Student: What is the target, and where is its binding site?

Tutor: It is an ArsR family transcriptional regulator from Verrucomicrobiota, possibly a single domain. The site is largely hydrophobic, formed by helices and adjoining loops. All structures and outcomes here are computed predictions, judged at the interface, rather than measurements.

Student: Here is the target: MIRCTGKLSGICRPGRPRRITLPAWRSARAVDNPSQLFKAFADTTRLRILNLLAQRDHCVCEFQGILRLPQPTISRHLAYLRRSGLVQEARYGKWIMYSLAEPRNEVHAALLHCVRGCFPKIDFLQRDIERDKKTKPILCR

And the starting design, an 87-residue minibinder: GFSHYSEHAKELLKFLDKLVDEYAKNGDISKKNRKILKKMLKALMKGDKKKFKKLEKEFKKNLKNASELAKDLFYFIVILHKLFLGQ

In silico complex, binder last:
Amino acid sequence: MIRCTGKLSGICRPGRPRRITLPAWRSARAVDNPSQLFKAFADTTRLRILNLLAQRDHCVCEFQGILRLPQPTISRHLAYLRRSGLVQEARYGKWIMYSLAEPRNEVHAALLHCVRGCFPKIDFLQRDIERDKKTKPILCR
Amino acid sequence: GFSHYSEHAKELLKFLDKLVDEYAKNGDISKKNRKILKKMLKALMKGDKKKFKKLEKEFKKNLKNASELAKDLFYFIVILHKLFLGQ
Repeated sequence: MIRCTGKLSGICRPGRPRRITLPAWRSARAVDNPSQLFKAFADTTRLRILNLLAQRDHCVCEFQGILRLPQPTISRHLAYLRRSGLVQEARYGKWIMYSLAEPRNEVHAALLHCVRGCFPKIDFLQRDIERDKKTKPILCR
Repeated sequence: GFSHYSEHAKELLKFLDKLVDEYAKNGDISKKNRKILKKMLKALMKGDKKKFKKLEKEFKKNLKNASELAKDLFYFIVILHKLFLGQ
């Protein structure tokens, strides 16, 4: 749990401000093609992104800081994940926040089950989570 | 090691094993690729890195003849091997 630096100390949670839902065409794509799901998981950077999103919602700048990768790289992978239906975006004030999409089918659900249960125990993914825990969430700034 | 996350990992690997059979039954992947992919999943489940590497090479010999689904599943299984066994 990450504390905000605000005037009234308390627990800041991603999504506490009301979400401004983006138009449907900017929502995560429906995942009807299992090939696209498998391809989306076949990249280490995308696995790192999914692992962090399983912990909480993030913006691009948070991914850049935690994963220590250039913003164009992060943005490209997020676009890929959104097209694959694995992530969705929503506006919170001036920020675009990314989240895991709800599972649409059995393959999607099985993959997310593994992300939540397997990924936190894998060394380099666990290190990403530890860096995330030390990061003040953007929506708490 | 693999034992710390074996329950969730085993569940995924068993699920993929069933999917490979289903995809082959539907004609989405060839019988030859079904056989190799299932052996790769079994080798991964057992932690047999040497056998996994041999099977990876065997699949790659016929890669361009594999369906897109077979290729994407193959590469996913390869990344799972790196995740679960550290290479």

Its helix 1 lies against target residues including A110 and C114, and helix 4 against S35, F38 and A42. What does the binder substitution L69->V do?

Tutor: It is predicted to impair binding. L69, in helix 4, rests against the target's P34, S35 and F38. Valine only grazes S35, so it is probably too short for this patch.

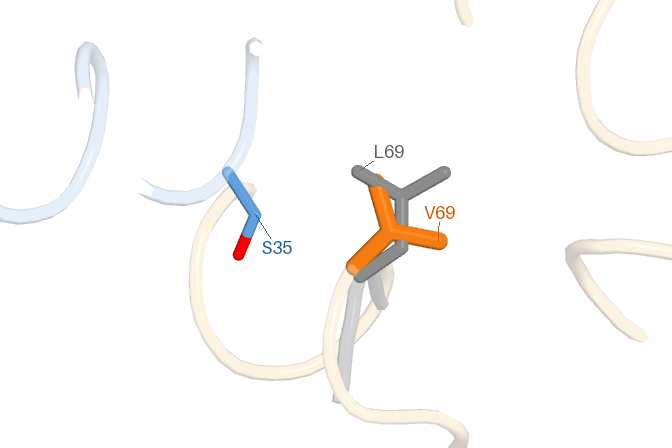
L69->V near target S35, with the old binder overlaid on the new pose, the old side chain gray, the new one orange and target residues blue. The close-ups each come from a single predicted structure, whose polar contacts are dashed; the text goes by what most predictions agree on, which may be fewer bonds.

Student: And L69->Q+L73->M?

Tutor: That mutant scores far below the starting design. Polar Q69 loses the target's P34 and F38, while M73 still meets F38, as leucine does. Position 69 is the likelier cause, though the substitutions are not separated.

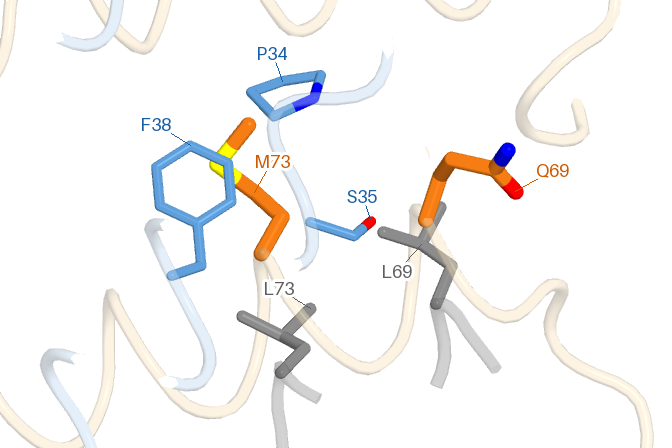
L69->Q+L73->M with target P34, S35 and F38.

Student: What about A9->T+L12->F, in helix 1?

Tutor: The pair is predicted to boost binding and becomes the running best. L12 contacts the target's C114, whereas the broader F12 ring also covers A110 and L111. Position 9 only brushes target C118 either way. The added hydrophobic coverage is a plausible reason, but the credit belongs to the pair.

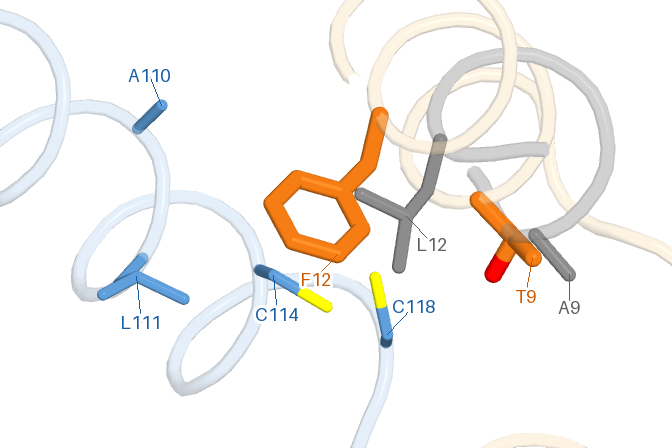
A9->T+L12->F with target A110, L111, C114 and C118.

Student: How does Y23->E fare?

Tutor: By the model, it is far less likely to bind than the running best. Y23, in helix 1, lies against the target's P34 and F38, and glutamate hardly reaches even P34. A negative charge may suit this nonpolar patch poorly.

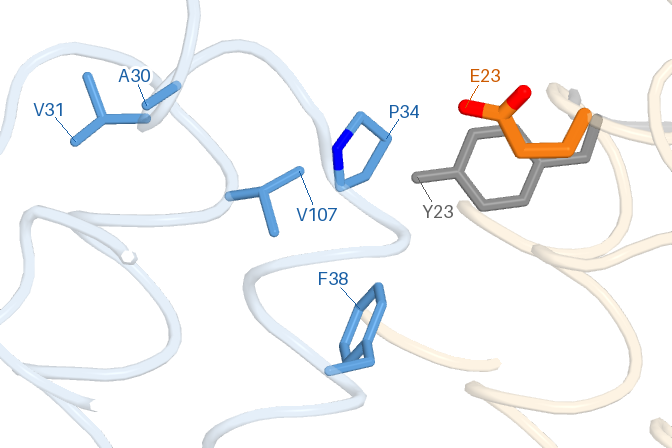
Y23->E with target V31, P34 and F38.

Student: And its neighbor, E22->K?

Tutor: This is predicted to improve binding, so it is carried forward. E22 has no stable target contact, but K22 forms a salt bridge with the target's E106, plausibly turning repulsion into attraction. The binder's F12 also reaches target C118.

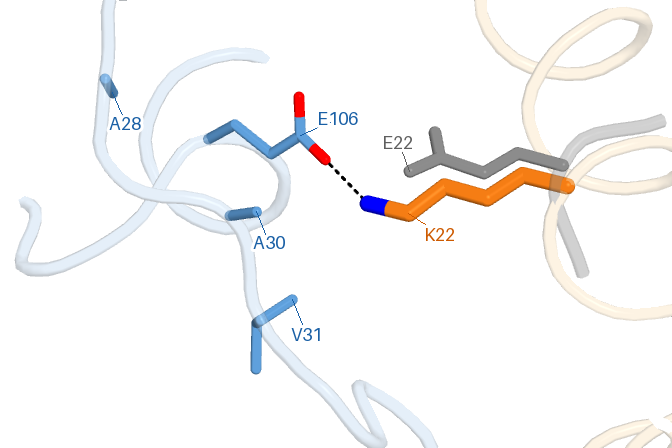
E22->K with target V31 and E106.

Student: What happens with Y23->K?

Tutor: It scores about level with the running best, which stays. In this background, Y23 touches the target's P34 and hydrogen-bonds to the V31 backbone. Lysine keeps both and adds a bond to the D32 backbone. Its hydrocarbon stem and hydrogen-donating tip may stand in for tyrosine in a way glutamate cannot.

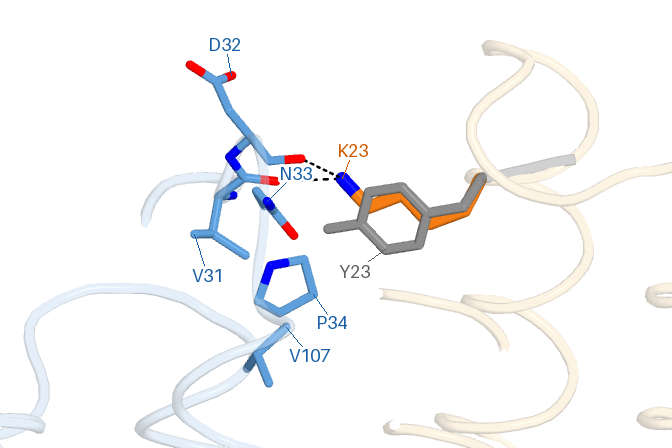
Y23->K with target V31, D32 and P34.

Student: What of L16->R+E68->L?

Tutor: Binding is predicted to diminish sharply. Beforehand, L16 in helix 1 leans on the target's F38, and E68 in helix 4 skims S35. The mutant cannot be placed reliably, so its contacts offer no explanation. Burying arginine's charge could be costly, but neither substitution can be singled out.

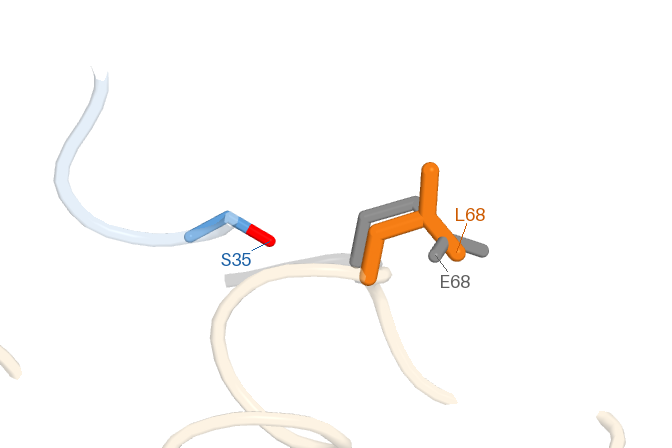
E68->L with target S35.

Student: And I79->L, in helix 4?

Tutor: Predicted binding is essentially unchanged, and I79 stays. Isoleucine contacts the target's A42. Leucine adds D43 and L47, but the binder's L83 loses L47, so the gain and loss may cancel.

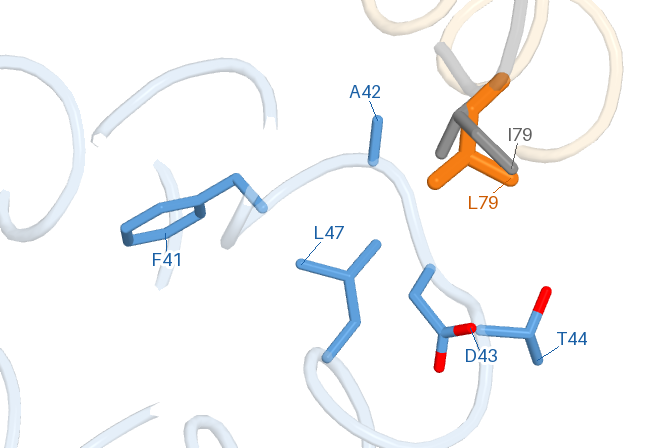
I79->L with target A42, D43 and L47.

Student: How about L83->Y?

Tutor: It scores far below the running best. L83, in helix 4, nestles among the target's L47, F119, I122 and F124. Tyrosine gains a hydrogen bond to T44 but loses L47 and F119. This hydrophobic pocket seems to fit leucine better than a long ring with a polar tip.

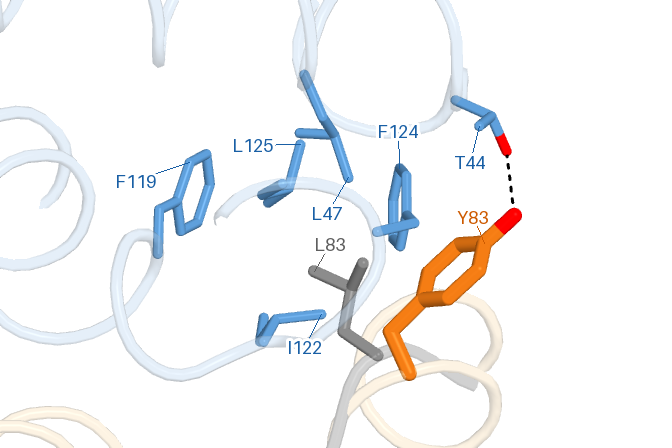
L83->Y with target T44, L47, F119, I122 and F124.

Student: And next to it, F84->I?

Tutor: The model makes this mutant less likely to bind. F84 spans the target's C118 and I122, while isoleucine keeps only I122, and the binder's L83 loses target F119. The smaller side chain apparently covers too little surface.

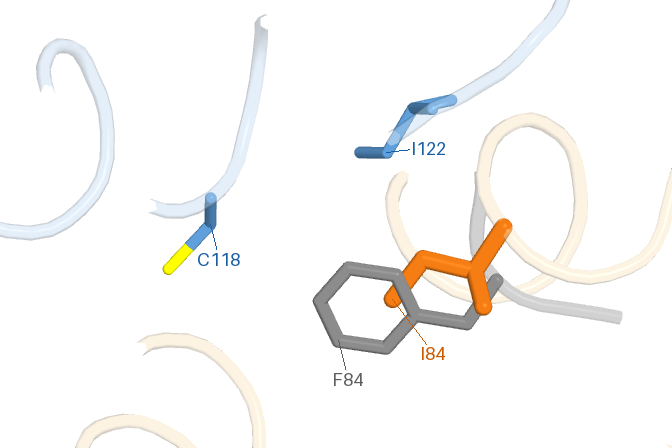
F84->I with target C118 and I122.

Student: What does F76->Y do?

Tutor: It scores above the running best and takes its place. F76, in helix 4, sits against the target's F38, F41 and L111. Tyrosine keeps these and adds A42. Nearby, the binder's F84 trades target I122 for F119, and L83 loses L47. No hydrogen bond appears for the hydroxyl, so the benefit may come from a shifted fit.

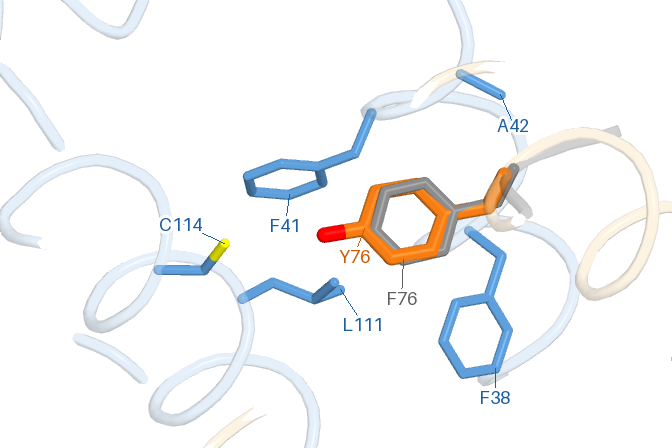
F76->Y with target F38, F41, A42 and L111.

Student: What about F12->A?

Tutor: That is predicted to impair binding severely. F12 covers the target's A110, L111, C114 and C118, and alanine retains only C114. With phenylalanine ahead of alanine alone, and of leucine when paired with A9->T, the position appears to reward hydrophobic bulk.

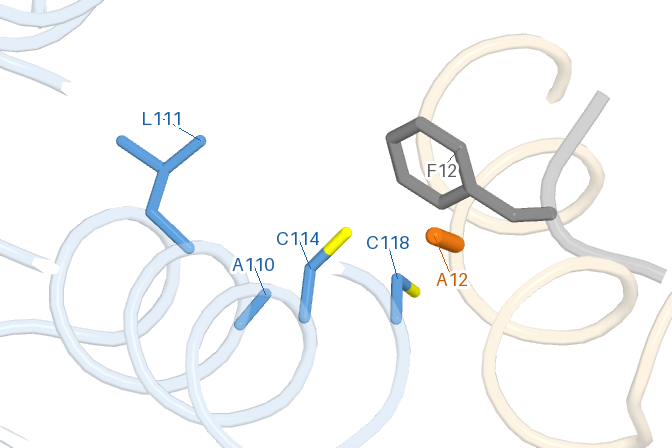
F12->A with target A110, L111, C114 and C118.

Student: And L69->K?

Tutor: It is much less likely to bind, by the model. Lysine keeps the target's S35 but loses P34 and F38, as valine and glutamine do. This patch seems to need both leucine's reach and its nonpolar end.

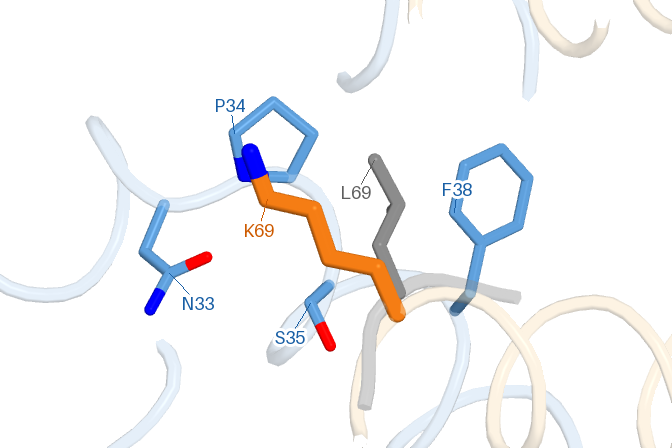
L69->K with target P34, S35 and F38.

Student: How does S3->N+L19->A turn out?

Tutor: It scores about the same, and neither substitution is kept. Position 3, in a loop, has no lasting target contact either way. In helix 1, A19 gives up leucine's contact with target V107, while the binder's L16 picks up F38, perhaps compensating.

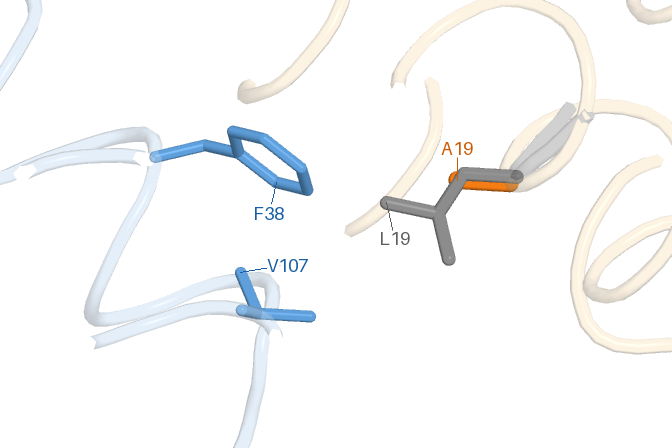
L19->A with target F38 and V107.

Student: And H8->T, in helix 1?

Tutor: Little change in binding is predicted, so H8 remains. Threonine touches the target's H113 and G117 just as histidine does, suggesting the ring is dispensable. A new hydrogen bond from the binder's S6 to the G117 backbone brings no clear benefit.

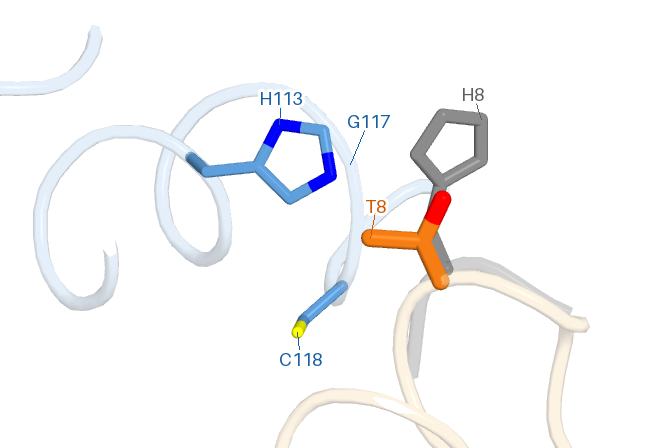
H8->T with target H113 and G117.

Student: What about L73->I+L80->Y, both in helix 4?

Tutor: Together they are predicted to diminish binding greatly. I73 still touches the target's F38, but position 80 moves from F119 to C114 and C118. The binder's Y23 and L69 lose F38, and L83 loses F119, despite a new salt bridge from E68 to target K39. Tyrosine's bulk may unsettle the interface, though I73 could share the blame.

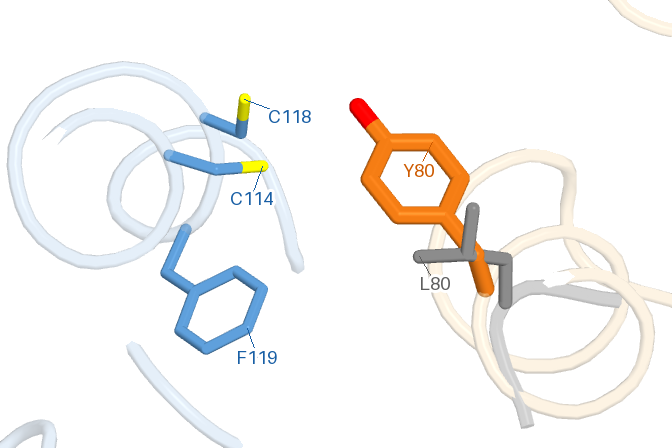
L80->Y with target C114, C118 and F119.

Student: And L19->S?

Tutor: It scores on a par with the running best, which stands. Like alanine, serine loses the target's V107 while the binder's L16 gains F38. Leucine's contact here appears expendable.

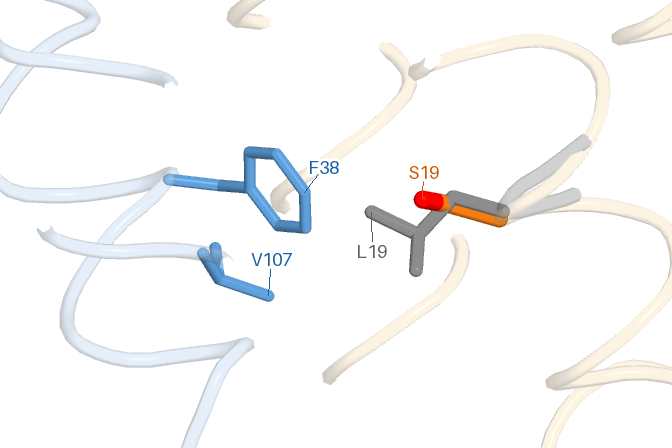
L19->S with target F38 and V107.

Student: Which design is best overall?

Tutor: The one carrying A9->T+L12->F+E22->K+F76->Y. It scores far above the start, and its predicted interface is confident. Its sequence is: GFSHYSEHTKEFLKFLDKLVDKYAKNGDISKKNRKILKKMLKALMKGDKKKFKKLEKEFKKNLKNASELAKDLFYYIVILHKLFLGQ

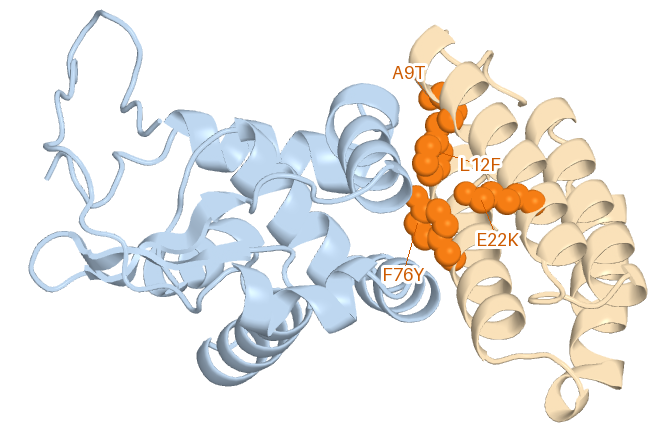
The final complex, with the target pale blue, the binder pale orange and side chains that differ from the start as orange spheres.

Student: So what does this target want from a binder?

Tutor: The predictions favor well-fitted hydrophobic side chains on helices 1 and 4. They favor phenylalanine at binder position 12, over the target's A110, L111 and C114, and tyrosine at 76, against F38, F41 and A42. Leucine suits 69, beside P34 and F38, and 83, among F119, I122 and F124, while phenylalanine suits 84, by C118.

Lysine is favored over glutamate at 22, although its salt bridge to target E106 is not among the final model's contacts. Position 23 accepts tyrosine or lysine, and 8, 19 and 79 tolerate the alternatives tried.

The predictions argue against shrinking 12, 69 or 84, putting a polar side chain at 69, or placing glutamate at 23 or tyrosine at 83. They also disfavor L16->R+E68->L and L73->I+L80->Y as pairs. In these models, a new hydrogen bond or salt bridge does not make up for losing the central hydrophobic contacts.